# Mutations in an antibody Fv designed against TusD

A loop phenylalanine, with aliphatic side chains and several lysines nearby, marks the site that this antibody Fv faces on the sulfurtransferase complex subunit TusD of Buchnera aphidicola. Every structure and every effect on binding described here is predicted by computation, not measured.

Target sequence: MIYTIIIKGSSCGTENSLSALFFSRALICKNKHKIKSIFFVSDGVLNANKFISPEINEYNLKKKWSIFSLTNKVKLNVCFSAALRRGIIGIKETCNIKILEGNLDIFFKISSLEKLSRHIKISDRVIQF

Starting design: VH: EVTLKESGPALVKPTQTLTLTCTFSGFSEPADLLTFGWIRQPPGKALEWLANIFYYDLKDYNPSLKNRLTISKDTSKNQVVLTMTNMDPVDTATYYCARLGYYQLDVWGQGTMVTVSS VL: DIQMTQSPSSLSASVGDRVTITCLASEDEDLDIAWYQQKPGKAPKLLIYAASNLESGVPSRFSGSGSGTDYTLTISSLQPEDFATYYCQQIENAEITFGGGTKVEIK

Here is the predicted structure of the unmutated complex.
Amino acid sequence: MIYTIIIKGSSCGTENSLSALFFSRALICKNKHKIKSIFFVSDGVLNANKFISPEINEYNLKKKWSIFSLTNKVKLNVCFSAALRRGIIGIKETCNIKILEGNLDIFFKISSLEKLSRHIKISDRVIQF
Amino acid sequence: EVTLKESGPALVKPTQTLTLTCTFSGFSEPADLLTFGWIRQPPGKALEWLANIFYYDLKDYNPSLKNRLTISKDTSKNQVVLTMTNMDPVDTATYYCARLGYYQLDVWGQGTMVTVSS
Amino acid sequence: DIQMTQSPSSLSASVGDRVTITCLASEDEDLDIAWYQQKPGKAPKLLIYAASNLESGVPSRFSGSGSGTDYTLTISSLQPEDFATYYCQQIENAEITFGGGTKVEIK
């Protein structure tokens, strides 16, 4: 089955993103399922901030998402409008910022809701966290 | 000033192992967060990506060369090291190290020419 | 794995000419294409990032465009210092692919 996974929860203060990670790992392990898209929307876009510094005894969820993406060749998409509203700045936003690069983590990519809509249409299941 | 400098042998014999070192300096980011890549270019030919090293010591390699490549980063020495085993004359090339920004290689070293011959 | 097919492999042009170089991606992924200029004996230099953004210090006669599978680098009025080899580049899933290069020569 082909899955699209939508993540609304931030990396801190909720378990939504962590639950999505464990679910995604379980899907890949079964070899019968494919993840078409992982899409961070709403507060979920905060997972893509490269400057997140978890507290000493907290799970480093951004690191785990990076490992998941690299190991399984699964794209981590970030909704453009939600990112803009929450100060998540990708590489394309250079004219308005004096820094050399934004705060988007290198394993995450700013994407449109149109892309999410296309991925939903071809997926057998859509799971939201 | 941001700099990258490649160093290593200019001449390697077939079957030997090549070790190249890239020394970086002048970056404002902590070394642990810096991402680097190695790229080579045979004389008169196109650029070929070899390997990347990311934060958290995450690595990826060109699939056609994966069995011959090892990349590492020593943040205490500000160095990125590439090792390539079983060198062959077709591996004769200029080897570049570069800083990987988001999706582009924005700072390049000057390159080091490696010739593989008997 | 996304392949980049760059064309032409070489071209001859005169100072003042408009030059267009094309890269075609094997997959429709809205790539963040980078473009590089390389002069003989020198390392490549970044010109364009994220398909259309001009790198700091690069003359405004350079521009990038495209989406989906088709990406272009345009030099609006070729200058003597622009005779070089140009490469496109993408990165997807942490893997980098370069185009084959385009050598721009004096006509």

Binder residues carry the prefix H: (heavy chain) or L: (light chain), and target residues have none. Numbering is sequential along each chain. Each variant is built on and compared with the template, the best design up to that point.

Initially, CDR-H2 covers the phenylalanine, F107, and its neighbor I106. CDR-H3 reaches I91, while acidic residues from both chains meet the lysines K73, K75 and K92.

## Variant 1: L:Y49->F and L:E95->Q

With L:Y49->F and L:E95->Q, the design scores level with the template. Framework residue L:49 still rests against I91 without its hydroxyl, while the neutral L:Q95 gives up a salt bridge to K73. Neither the hydroxyl nor the charge appears essential, and the starting design remains the template.

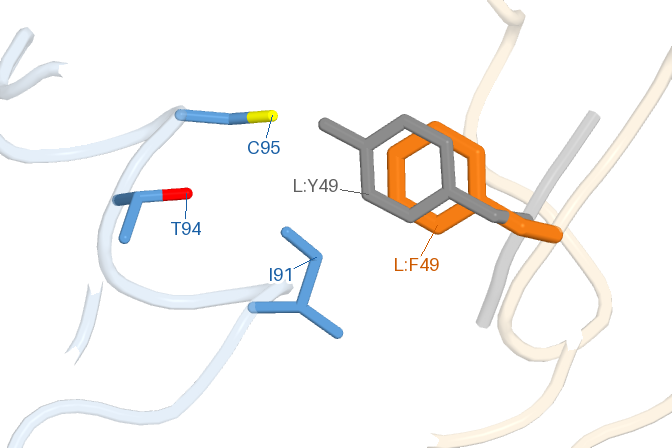
L:Y49->F, with the old side chain in gray, the new one in orange and target residues I91, T94 and C95 in blue. In every panel, a dashed line is a polar contact in that particular model; some don't hold up in repeat predictions, and the text doesn't count them.

## Variant 2: H:L58->I and L:Y49->N

Pairing H:L58->I with L:Y49->N makes no appreciable difference, and neither is kept. The β-branched isoleucine retains the leucine's contacts with I67 and F107 but misses S66. L:N49 still meets I91, suggesting that this contact needs no ring. Elsewhere, H:Y102 loses its hydrogen bond to the L104 backbone.

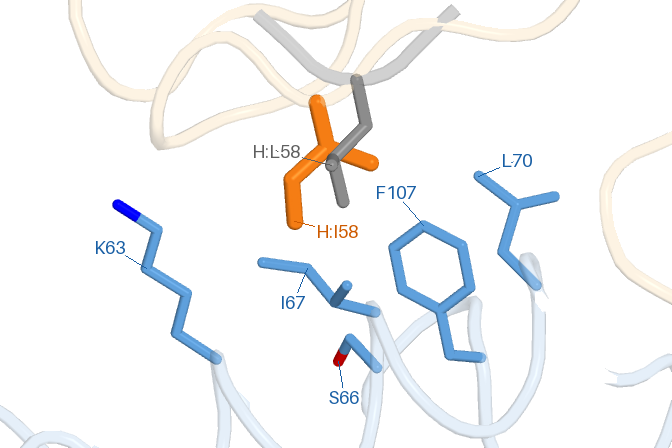
H:L58->I among K63, S66, I67, L70 and F107.

## Variant 3: L:Y49->R and L:E92->D

The combination of L:Y49->R and L:E92->D scores on a par with the template, which stays in place. Arginine lies against I91 as tyrosine does, and aspartate, although a methylene shorter than glutamate, still forms the salt bridge with K75. The bond from H:Y102 to the L104 backbone is again absent.

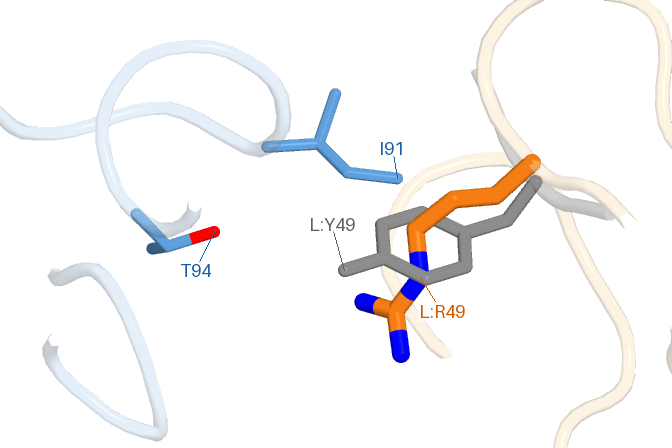
L:Y49->R beside I91 and T94.

## Variant 4: H:Y102->G

H:Y102->G scores about the same as the template and is not retained. This CDR-H3 tyrosine contacts G90, I91, G102 and L104 and hydrogen-bonds to the backbone from G102 to L104, whereas glycine only grazes I91 and I106. New packing of H:Y103 against I106 may compensate, but the contacts do not fully explain why so large a loss is tolerated.

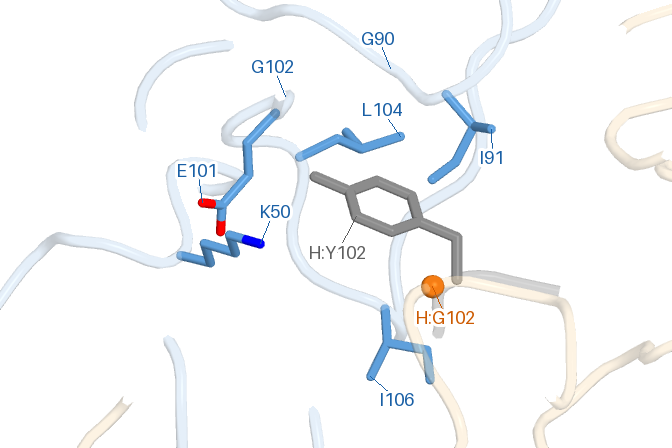
H:Y102->G with nearby G90, I91, G102, L104 and I106.

## Variant 5: L:N93->Y

The L:N93->Y variant ties with the template and is set aside. Asparagine touches K73 and hydrogen-bonds to it through its own backbone. Tyrosine spreads across K73, V74 and K75 without that bond, and H:Y55 loses its bond to S66. Broader packing may simply offset the lost polar contacts.

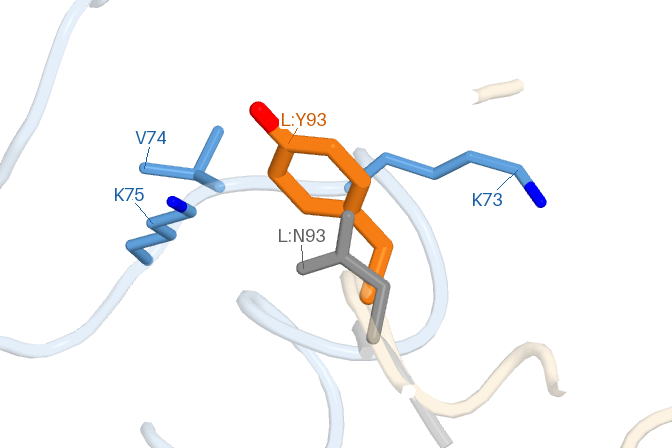
L:N93->Y alongside K73, V74 and K75.

## Variant 6: H:D32->S

H:D32->S scores neither above nor below the template and is not kept. Neither aspartate nor serine makes lasting contact with the target from this CDR-H1 position, which probably explains the indifference to charge.

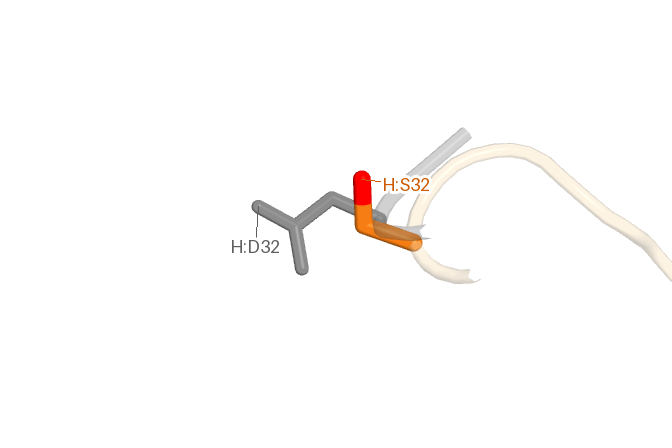
H:D32->S, with no target residue near enough to be drawn.

## Variant 7: L:A94->Y

L:A94->Y scores above the template and replaces it. Where alanine only brushes L70, the CDR-L3 tyrosine lies against S69, L70 and F107 and hydrogen-bonds to S69 and the F107 backbone. Tyrosine probably suits this space between helix and loop because its ring covers nonpolar surface while its hydroxyl finds polar partners.

The heavy chain adjusts as well. H:Y55 exchanges its bond to S66 for one to the I106 backbone, H:Y56 settles against S66, and H:Y102 gains contact with I106 while releasing the G102 backbone.

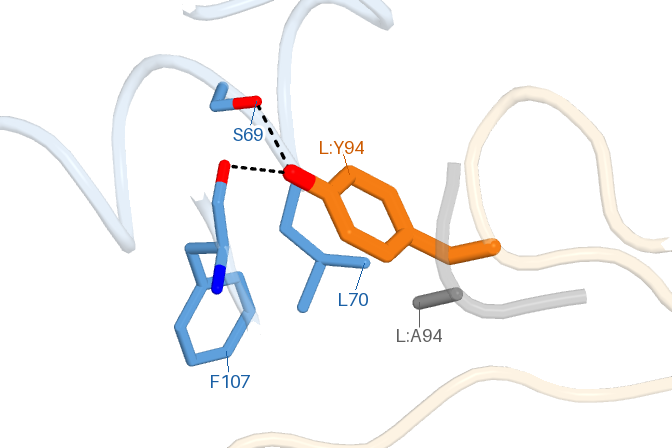
L:A94->Y with S69, L70 and F107.

## Variant 8: H:F54->P and L:E95->K

Together, H:F54->P and L:E95->K score far below the template and are discarded. Proline keeps the phenylalanine's contact with F107 but not with I106. L:E95 only skims K73 in this template, and lysine finds no stable partner. H:D60 also loses L70 and its salt bridge to K73, and H:Y55 loses its bond to the I106 backbone, although the L:E29 backbone gains one to K75.

Proline may distort CDR-H2 as well as remove an aromatic surface, and a lysine near K73 may be repelled. The variant does not separate these explanations.

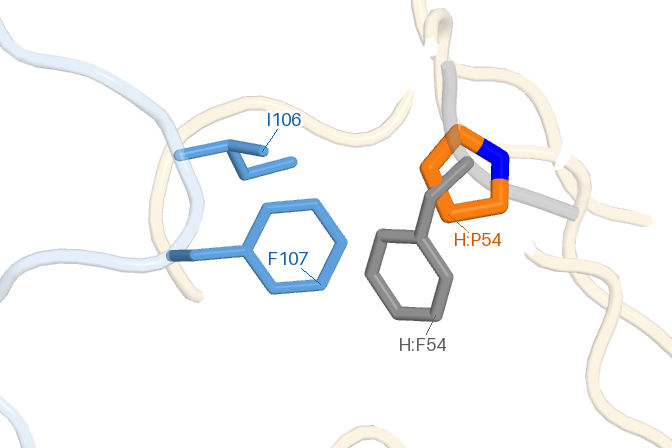
H:F54->P facing I106 and F107.

## Variant 9: H:Y55->Q and L:E92->D

A design carrying H:Y55->Q and L:E92->D scores above the template, and both mutations go forward. Glutamine preserves the tyrosine's hydrogen bond to D105 and its contact with F107, but sheds the packing against D105 and I106 and the bond to the I106 backbone. L:D92 maintains the K75 salt bridge.

A smaller, flexible amide may sit more comfortably beside the charged D105. However, neither mutation is tested alone, and the contacts do not explain the gain.

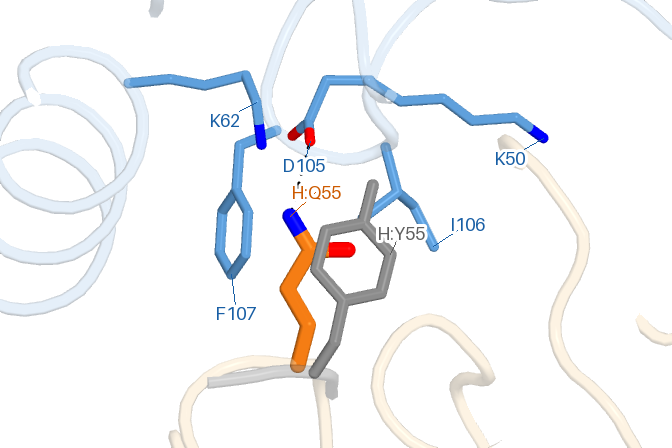
H:Y55->Q near K50, K62, D105, I106 and F107.

## Variant 10: L:D92->Q

L:D92->Q scores even with the template, so aspartate stays. A neutral hydrogen bond replaces the salt bridge to K75, and L:E29 loses its own bridge to that lysine. Charge pairing with K75 seems to add little, perhaps because water competes well for these groups.

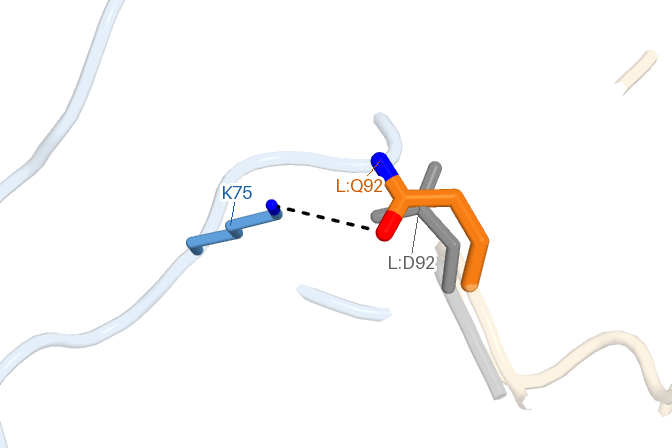
L:D92->Q next to K75.

## Variant 11: L:Y94->T and L:E95->W

Introducing L:Y94->T with L:E95->W puts the design below the template, and both are dropped. Threonine still touches L70 and F107 and adds a hydrogen bond to K73, but loses S69 and the bond to the F107 backbone. Tryptophan leans on K73, which the glutamate hardly reaches, and L:N93 loses its backbone bond to that lysine.

Losing the tyrosine's reach is a plausible cause given variant 7, though the bulky tryptophan may contribute.

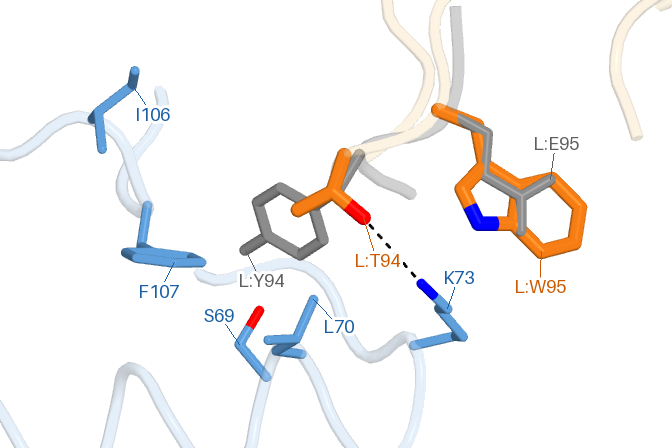
L:Y94->T and L:E95->W with S69, L70, K73, I106 and F107.

## Variant 12: H:Q104->F

H:Q104->F scores much like the template and is not adopted. Phenylalanine turns a glancing contact with I91 into real packing. The nonpolar pairing is chemically reasonable, but covering more of I91 brings no clear gain in predicted binding.

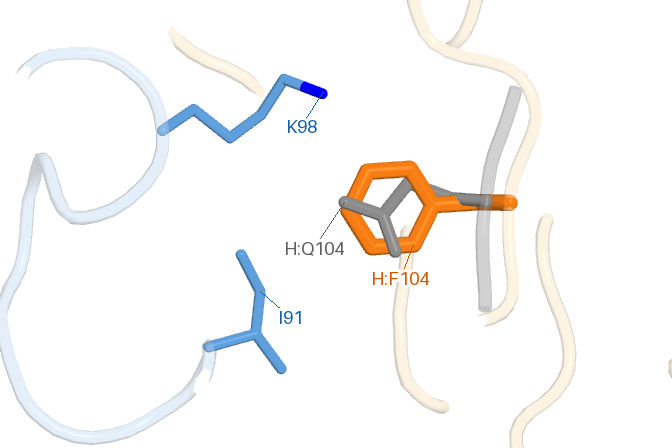
H:Q104->F near I91 and K98.

## Variant 13: L:E55->Q

After L:E55->Q, the design scores level with the template, which is unchanged. Neither the acid nor the amide engages the target consistently from this CDR-L2 position, so there appears to be little to gain or lose.

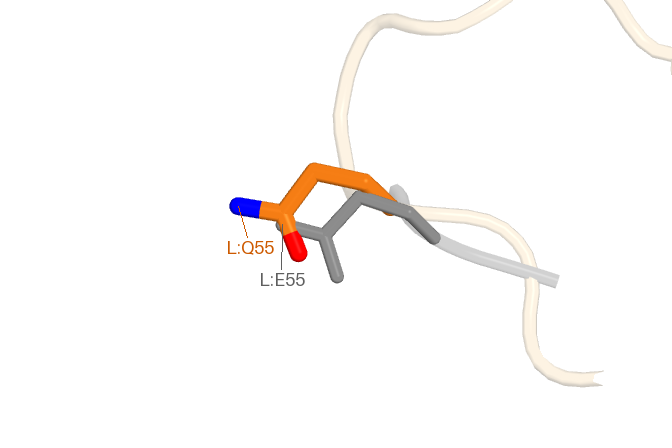
L:E55->Q, with no target residue within drawing distance.

## Variant 14: H:Y103->Q and L:A51->T

The double mutant with H:Y103->Q and L:A51->T scores above the template and becomes the new one. H:Y103 rests on K109 in the outgoing template, whereas glutamine scarcely meets it. Position L:51 has no persistent target contact with either side chain.

The new contacts lie elsewhere. H:Y102 packs against I110 and bonds to its backbone in place of that of L104, and L:Y49 hydrogen-bonds to E93. Meanwhile, H:T35 leaves I106 and L:D32 loses a salt bridge with K109. The benefit may therefore come from repositioned loops, and it cannot be assigned to either mutation alone.

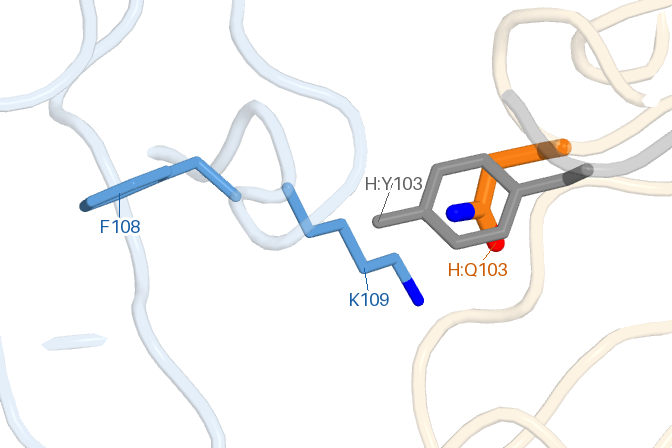
H:Y103->Q beside F108 and K109.

## Variant 15: H:R99->N and L:N93->Q

Combined, H:R99->N and L:N93->Q score below the template and are not carried forward. H:N99 lacks the arginine's salt bridge to E101 and has no regular partner. L:Q93 remains against K73, now bonding to the lysine's backbone instead of through its own. H:Y102 withdraws from I91 and I110 and returns to I106 and the L104 backbone.

This partly reverses the rearrangement in variant 14, which may account for the decline, although either mutation could be responsible.

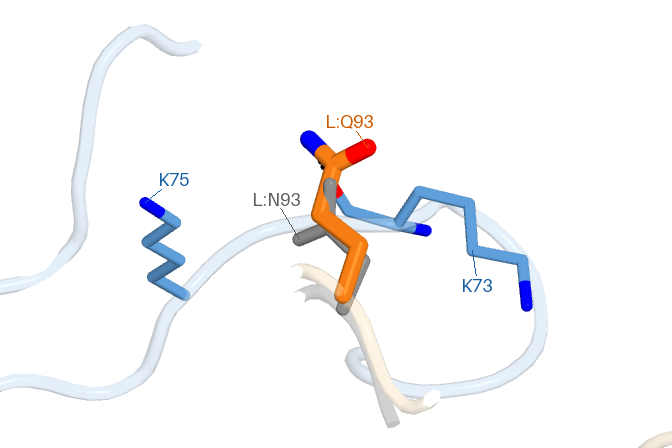
L:N93->Q with K73 and K75.

## Variant 16: H:D60->S and L:E55->Q

H:D60->S plus L:E55->Q scores about equal to the template, which is retained. Serine forfeits the aspartate's contact with L70 and its salt bridge to K73, while L:55 again has no stable partner. H:F54 picks up L70, and H:T35 and H:Y102 meet I106, possibly in compensation.

H:Y102 also loses G90 and its bond to the I110 backbone, and the bridge from H:R99 to E101 disappears. Losing those polar links is therefore unlikely to explain variant 15 by itself.

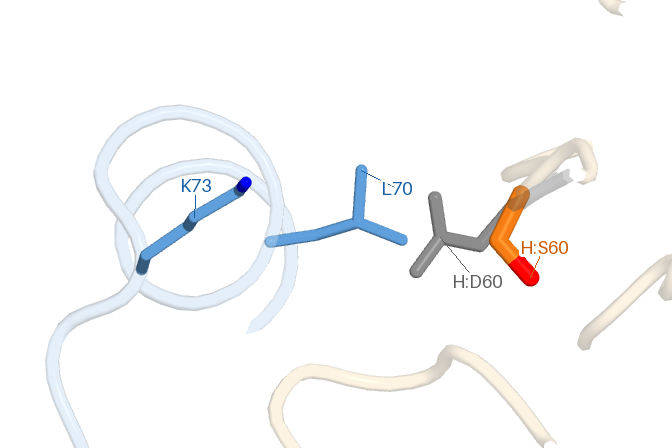
H:D60->S near L70 and K73.

## Variant 17: H:Y56->E

H:Y56->E scores below the template, so tyrosine stays. The tyrosine lies along K63 and S66 and hydrogen-bonds to K62. Glutamate keeps K63 and bonds to N60, but loses S66 and forms no salt bridge with either lysine. The bridge from H:E29 to K50 and the packing of L:Y49 against E93 also vanish. Despite its positive charge, this stretch of helix seems better served by a broad ring than by a carboxylate.

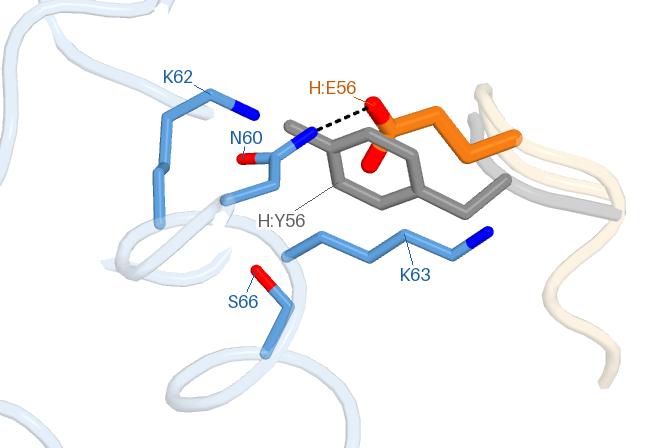
H:Y56->E with N60, K62, K63 and S66.

## The final design

Variant 14 is the best design overall. It carries L:A94->Y, H:Y55->Q, L:E92->D, H:Y103->Q and L:A51->T, scores far above the starting design, and has a confidently predicted interface.

Final design: VH: EVTLKESGPALVKPTQTLTLTCTFSGFSEPADLLTFGWIRQPPGKALEWLANIFQYDLKDYNPSLKNRLTISKDTSKNQVVLTMTNMDPVDTATYYCARLGYQQLDVWGQGTMVTVSS VL: DIQMTQSPSSLSASVGDRVTITCLASEDEDLDIAWYQQKPGKAPKLLIYATSNLESGVPSRFSGSGSGTDYTLTISSLQPEDFATYYCQQIDNYEITFGGGTKVEIK

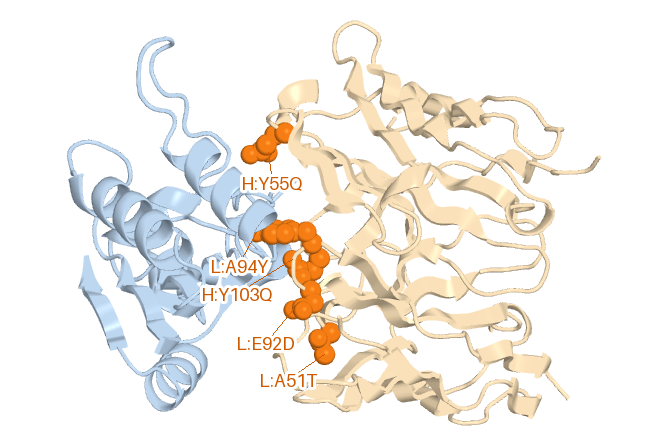
The final complex, with the target in pale blue, the binder in pale orange and side chains that differ from the start as orange spheres.

## What TusD wants from a binder

The predictions favor nonpolar coverage of I106, F107 and the adjacent helix. The clearest case is tyrosine at L:94, which combines packing against L70 and F107 with hydrogen bonds to S69 and the F107 backbone. H:F54, an aliphatic residue at H:58 and the untested H:L100 extend that coverage, and tyrosine at H:56 lies along K63 and S66.

Larger side chains are not favored everywhere. The best design has glutamine at H:55, bonded to D105, and at H:103, although each arrives with a second mutation. Around I91, position L:49 accepts varied chemistry and an added ring at H:104 makes little difference. Even the well-connected H:Y102 is dispensable in the starting design. Acidic residues complement K73 and K75, but individual salt bridges there can be removed with little predicted cost.

The predictions argue against glutamate at H:56 and, as pairs, against threonine at L:94 with tryptophan at L:95 and asparagine at H:99 with glutamine at L:93. They disfavor proline at H:54 with lysine at L:95 most strongly. Overall, they favor preserving the aromatic contacts around F107 and the helix ahead of matching every lysine with an opposite charge.